# A minibinder against a Prevotellaceae tetratricopeptide repeat protein

The starting design is a 73-residue minibinder that lays its first helix and two strands against a largely helical tetratricopeptide repeat protein from Prevotellaceae.

Target: MFRNLLYILLISVLPACAWQPEKQHNDSEQLGKAIEYFQSEKYHEAMIIFRQLDKTYRLNPRFKAYLGVCFYYEWDYEKAAAHLDESIPQLRSFAPHERSFYYYADAESHFNLKQYAEAIPLYEMMLTVCYPNERAEALFKLGLCYAFTNKWNNSYDYLTSSLAYYETFDNSRQKARISQIKNMIGGCMQHLDLENDTINGTNIFNIYTR

Starting binder: MTKKELAEKLASKFKDEAKLLEYLSGKIPIVIVNLDGEDYETTAIIEKVDDPDYRLKIQFMDDGTIKVSVKEA

Folding the sequences together gives this model.
Amino acid sequence: MFRNLLYILLISVLPACAWQPEKQHNDSEQLGKAIEYFQSEKYHEAMIIFRQLDKTYRLNPRFKAYLGVCFYYEWDYEKAAAHLDESIPQLRSFAPHERSFYYYADAESHFNLKQYAEAIPLYEMMLTVCYPNERAEALFKLGLCYAFTNKWNNSYDYLTSSLAYYETFDNSRQKARISQIKNMIGGCMQHLDLENDTINGTNIFNIYTR
Amino acid sequence: MTKKELAEKLASKFKDEAKLLEYLSGKIPIVIVNLDGEDYETTAIIEKVDDPDYRLKIQFMDDGTIKVSVKEA
């Protein structure tokens, strides 16, 4: 996914800066420098340029999204989520796979803030536009988010889907994750059995409060 | 404060997630806190402590551990 971000950044901004007077030519050079900084993991340096470009090209939401991605790589998940939450609604006309990365980075930012309910719709949006070989991880994260918010049926469904995609696309490379997900599916089934016992009058509260 | 003490304090932020993963997996997860490139293992479930001085990256590892990587804000 990191290499896809580099391609998305390069492709996304070149037309916005090309074929303009001398000011636009300088902004294209600055953009190239910011991309170089980003590729070298110099996110603060890249952000200085992206912040200026965001001010200059206010109708282009990409530069605010780029700032959010820089904050995401800096583990500043509060600022990442703030920038990406603002910019994502303005990206609907953008290429589907470019949007999938912004949904991923925003969802991951909320996830690291333990904002699982906020992350859920973003991972779900990612699934509508990502490549099939990218689905397994997003589905796994959704399984976790729903478990952490006590939505056990949804957790079971997403973990089951995640397992199917890992087995299809990554079976030899993800044996440990596949085994982990199988155990988690079993845990979801046990929890759902306990909820059925509570519905039928069995008090399971004493099991959890010990 | 030692790095080990800091690692234990930071791991406590994920107590509820560790308990839920224990329930789902049937095993008490090891919380690994990465400070300055060094890994610190904890198995203790500690009271939650908020600490705004740190940016925390959480990874739910495929071996069942919770890895917490730390940067200063």

The binder's helix runs past target K114, F148 and W152, while its third and fourth strands cover target W75. The third also reaches target F111 and R177. All structures and binding changes here are computed, with no measurement to confirm them.

Each round makes substitutions in the binder and compares the result with the baseline, the best design so far.

## The third strand and adjoining loop

Problem 1. Does F60M loosen the binder's hold?

Solution. Yes, the predicted hold is reduced. F60 rests against target F111, L144 and F148, and its backbone hydrogen-bonds to target R177. The methionine variant has no reliable placement. A flexible chain probably fills this hydrophobic site less well than a flat ring, so F60 stays.

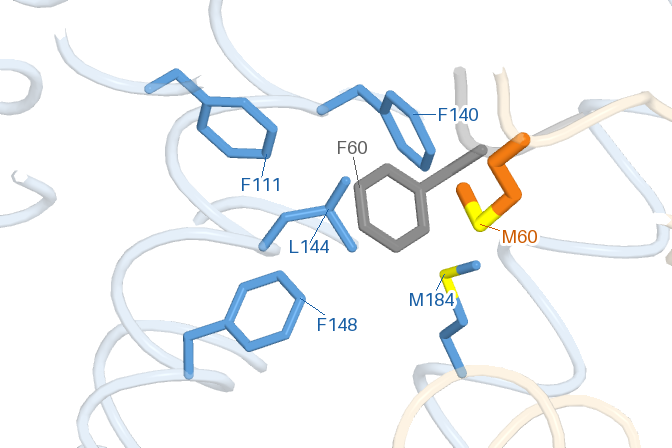
F60M, with the old side chain in gray, the new one in orange, and target residues including F111, L144 and F148 in blue. In every panel, a dashed line is a polar contact in that particular model; only those that persist from model to model count as bonds in the text.

Problem 2. What happens to binding with D62Y?

Solution. It likely goes down. Loop residue D62 lies against target A176 and R177, and with tyrosine the model finds no convincing complex. A small acid may suit the neighboring arginine better than a bulky neutral ring. D62 stays.

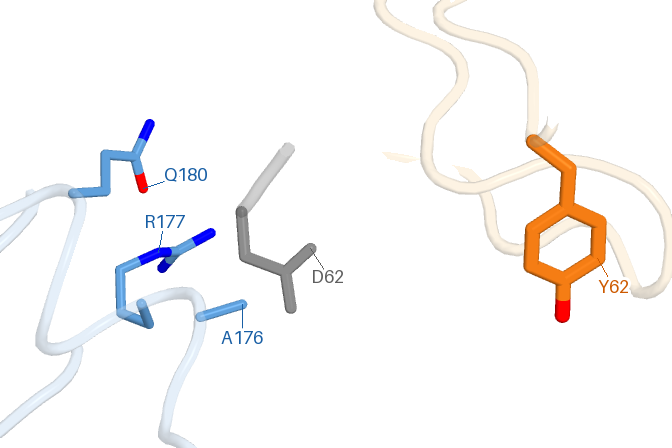
D62Y laid onto the earlier design's pose, beside target A176, R177 and Q180.

## The helix and a loop off the interface

Problem 3. Does L24V give the target a stronger partner?

Solution. No, a weaker one is predicted. L24 extends from the helix to target W152, M184, G187 and C188. The valine variant's position is uncertain, perhaps because valine is too short to fill this patch and less suited to a helix. L24 stays.

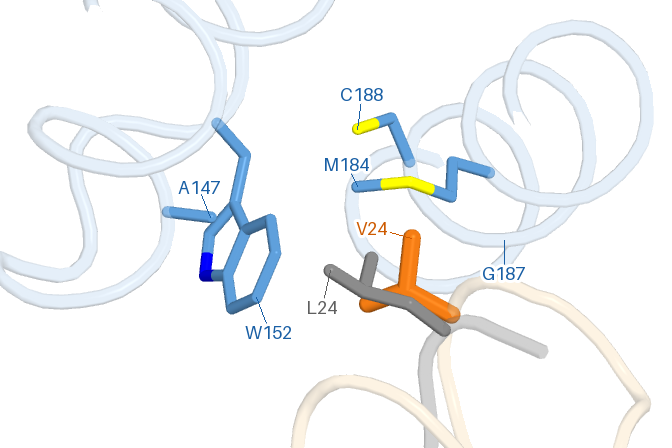
L24V near target W152, M184, G187 and C188.

Problem 4. Is L20K with A44P better, worse or a tie?

Solution. Much better, by prediction. L20 touches target A147, F148 and W152. Lysine gives up A147, keeps its hydrocarbon stem against both rings and adds a hydrogen bond to target N150. Position 44 makes no lasting target contact with either residue, though proline may stiffen its loop. The credit cannot be divided, and both substitutions enter the baseline.

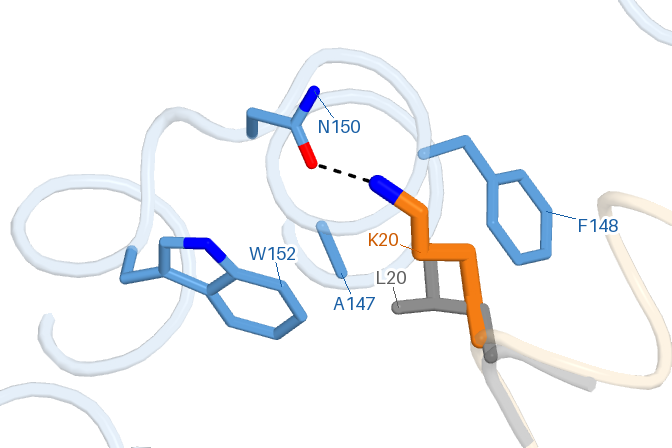
L20K among target A147, F148, N150 and W152.

## The strands around target W75

Problem 5. Does K71W weaken the hold?

Solution. Yes, the modelled hold is greatly reduced. K71, on the fourth strand, lies against target W75 and, in the starting design, forms a salt bridge with target E74. Tryptophan leaves no trustworthy pose. Its bulk and loss of charge plausibly suit this acidic edge poorly, so K71 stays.

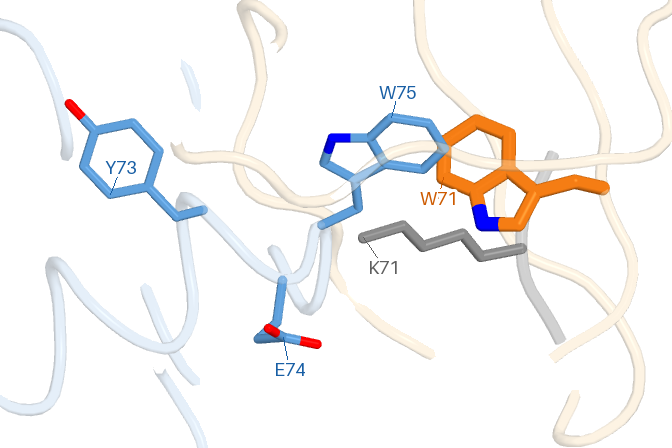
K71W laid onto the earlier design's pose, near target Y73, E74 and W75.

Problem 6. How does binding respond to R55Y with I58M?

Solution. It is expected to fall. R55 forms a salt bridge with target D76 and a hydrogen bond to the backbone of target E74. Tyrosine loses both, though it still touches target W75 and D76 and hydrogen-bonds to the latter. At 58, methionine keeps the contact with target F111 and the backbone bond to target N112, but no longer packs against N112.

Binder K71 gains a salt bridge and a backbone hydrogen bond with target E74, apparently too little to compensate. Either substitution could be responsible, and neither is kept.

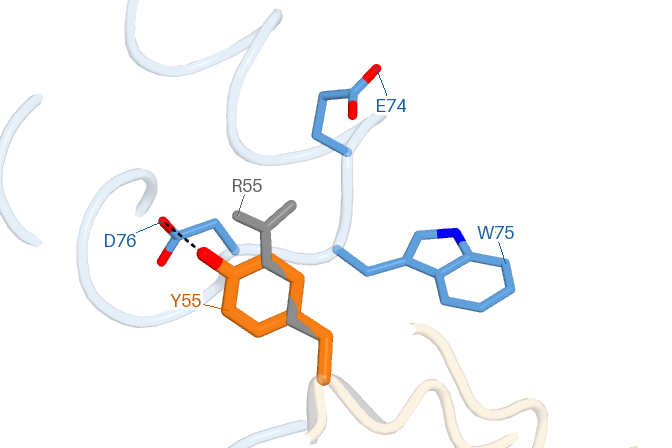
R55Y beside target E74, W75 and D76.

## The helix face and the third strand

Problem 7. Does K20M make a stronger partner?

Solution. No, the prediction is an equivalent one. Methionine loses the hydrogen bond to target N150, keeps target F148 and W152, and adds target A147. That bond therefore seems dispensable, and the gain in round 4 may owe something to P44. K20 stays.

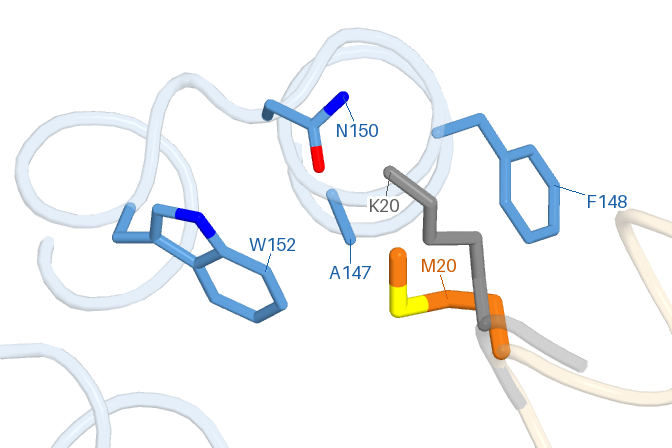
K20M among target A147, F148, N150 and W152.

Problem 8. How would you rate L21Y with L56P: better, worse or tied?

Solution. Far worse, as computed. Helix residue L21 only grazes target M184, and strand residue L56 only brushes target Y77 and N112, yet the variant has no dependable pose. Proline removes a backbone hydrogen-bond donor and may distort the strand, while tyrosine may crowd the helix. The two effects cannot be separated, and both leucines stay.

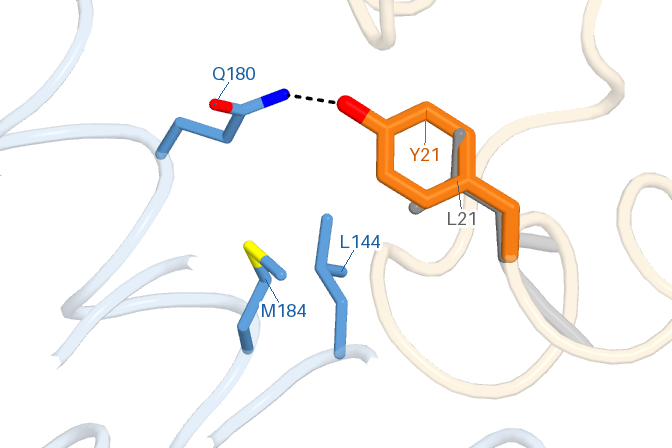
L21Y near target L144, Q180 and M184.

Problem 9. Does L24M reduce the hold?

Solution. No, the predicted hold is about the same. In this baseline L24 touches target W152 and M184, and methionine keeps both while adding target A147. Together with the valine result, this suggests that the site needs a nonpolar chain with enough reach. L24 stays.

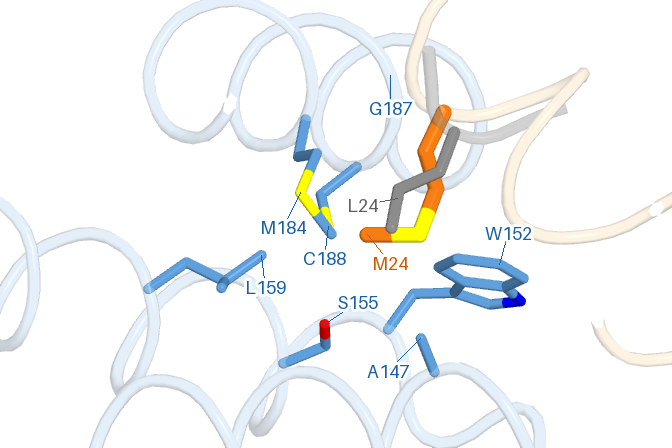
L24M near target A147, W152 and M184.

Problem 10. What happens when K13R accompanies L24M?

Solution. Binding likely stays put. M24 repeats its contacts from round 9, and R13 preserves the hydrogen bond from K13 to target K114. That bond involves backbone, which may explain why exchanging basic side chains matters little. Neither substitution is kept.

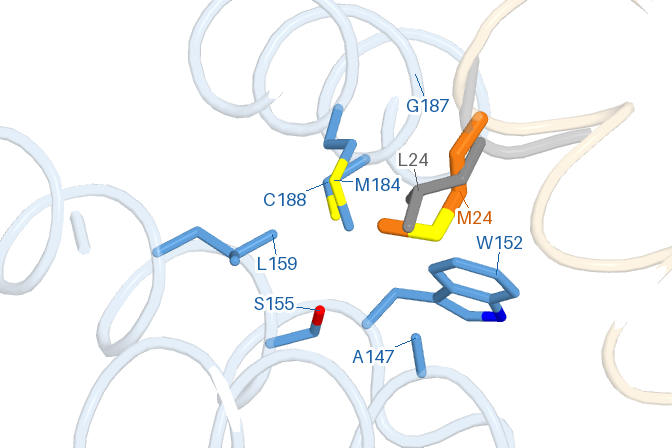
L24M in the double variant, with target A147, W152 and M184.

## The loops and the edges of the interface

Problem 11. Is D62Y with S69Y a stronger partner?

Solution. No, it is modelled as weaker. Y62 keeps the contacts with target A176 and R177, and also touches and hydrogen-bonds to target Q174. On the fourth strand, Y69 meets target W75 just as serine does. These contacts do not explain the decline, though it agrees with round 2, where D62Y comes alone. The baseline stands.

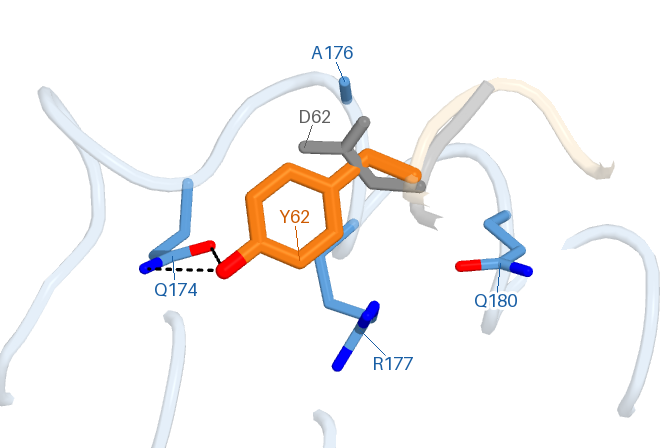
D62Y beside target Q174, A176 and R177.

Problem 12. Tag Y23I as better, worse or a tie.

Solution. Better, in the prediction. Y23 on the helix touches target H191, whereas isoleucine touches both H191 and target W152. A compact aliphatic group may settle against the tryptophan more easily than tyrosine can. Y23I joins the baseline.

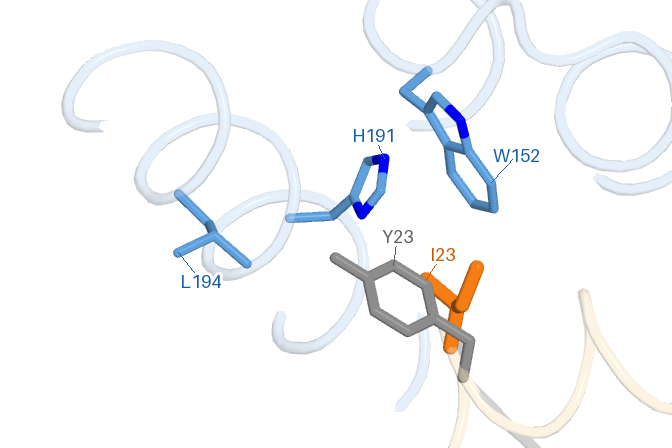
Y23I near target W152, H191 and L194.

Problem 13. Does I46F loosen the hold?

Solution. No, the computed hold becomes firmer. Neither residue at this loop position makes a persistent target contact, so the interface offers no explanation. Better packing within the binder is one possibility. I46F is carried forward.

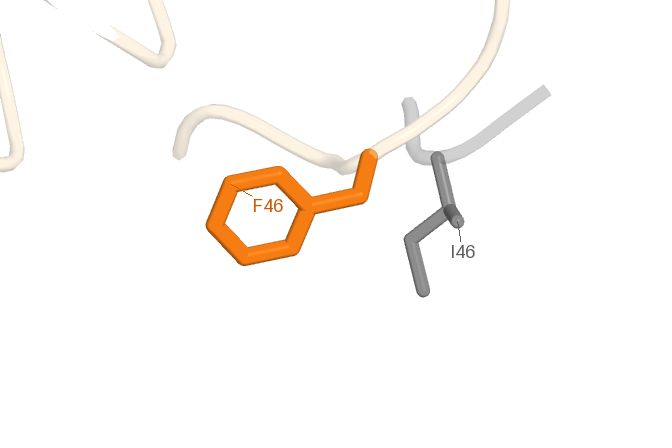
I46F, with no target residue close enough to be drawn.

## Along the helix

Problem 14. What becomes of binding with K20F and L24F?

Solution. It likely drops sharply. K20 lies against target F148 and W152 and bonds to target N150, while L24 meets target W152 and M184. With both replaced, the complex cannot be placed reliably. Methionine is tolerated at each position, so two rigid rings a helical turn apart may crowd target W152, although either alone could be the cause. Neither is kept.

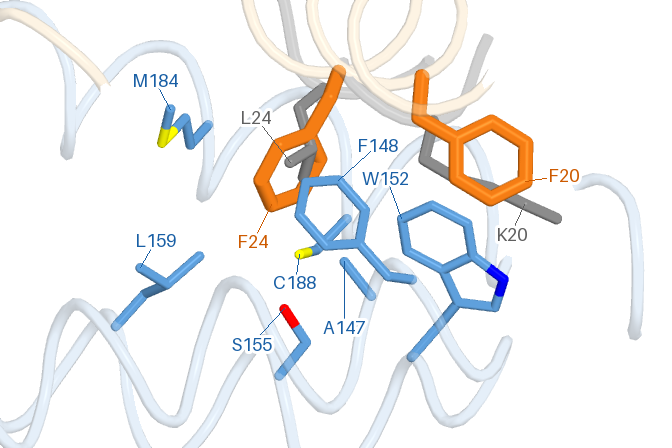
K20F and L24F near target F148, W152 and M184.

Problem 15. Does I23L with E47D offer a stronger partner?

Solution. Yes, a stronger one is predicted. Leucine keeps target W152 and gives up target H191, while loop position 47 has no consistent target contact before or after. Elsewhere, binder E17 gains packing against target K114, and binder S25 loses a backbone hydrogen bond to target N183. These shifts do not clearly explain the gain or assign it to one substitution. Both enter the baseline.

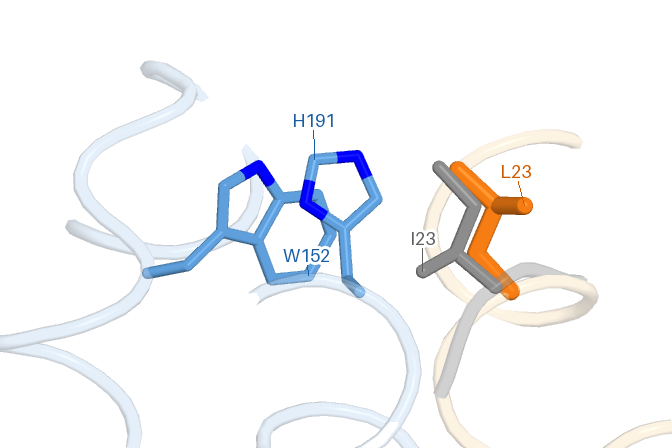
I23L beside target W152 and H191.

Problem 16. Is F14H with E17V better, worse or level?

Solution. Much worse, according to the model. F14 leans on target K114. E17 forms a salt bridge with that lysine, hydrogen-bonds to target Y116 and touches target F148. The variant has no credible pose. Valine can make neither polar bond, a plausible cause, but the more polar histidine may contribute too. Neither is kept.

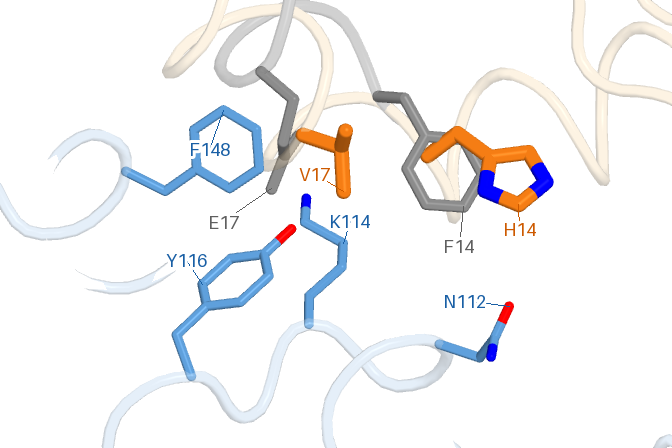
F14H and E17V laid onto the earlier design's pose, near target K114, Y116 and F148.

## What this target wants

The best design comes from round 15 and carries L20K, Y23L, A44P, I46F and E47D. Its interface is modelled with confidence, and its predicted binding is far better than that of the start.

Final binder: MTKKELAEKLASKFKDEAKKLELLSGKIPIVIVNLDGEDYETTPIFDKVDDPDYRLKIQFMDDGTIKVSVKEA

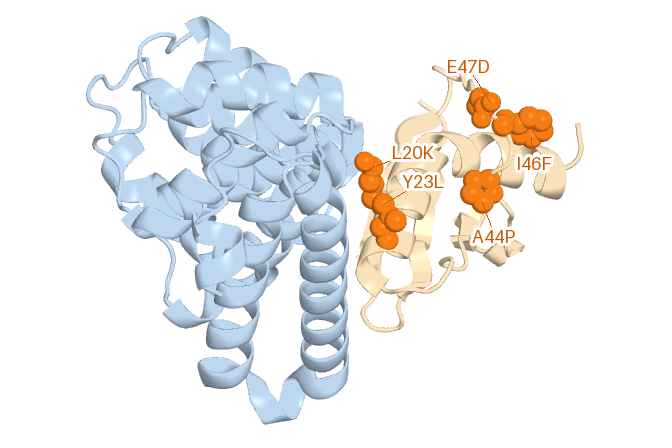
The final complex, with the target in pale blue, the binder in pale orange and side chains that differ from the start as orange spheres.

The predictions favor phenylalanine at binder position 60, against target F111, L144 and F148. Around target W152, they favor non-aromatic chains with enough reach: lysine or methionine at 20, leucine or isoleucine at 23, and leucine or methionine at 24.

They also favor keeping binder K71 and R55 at the acidic edge around target W75, D62 beside target R177, and F14 and E17 against target K114, though R55, F14 and E17 are tested only in paired substitutions. Binder loop residues P44, F46 and D47 are worth retaining despite lying off the interface, with only F46 supported on its own.

The predictions disfavor methionine at 60, valine at 24, tyrosine at 62, tryptophan at 71, phenylalanines at both 20 and 24, and proline at 56 combined with tyrosine at 21.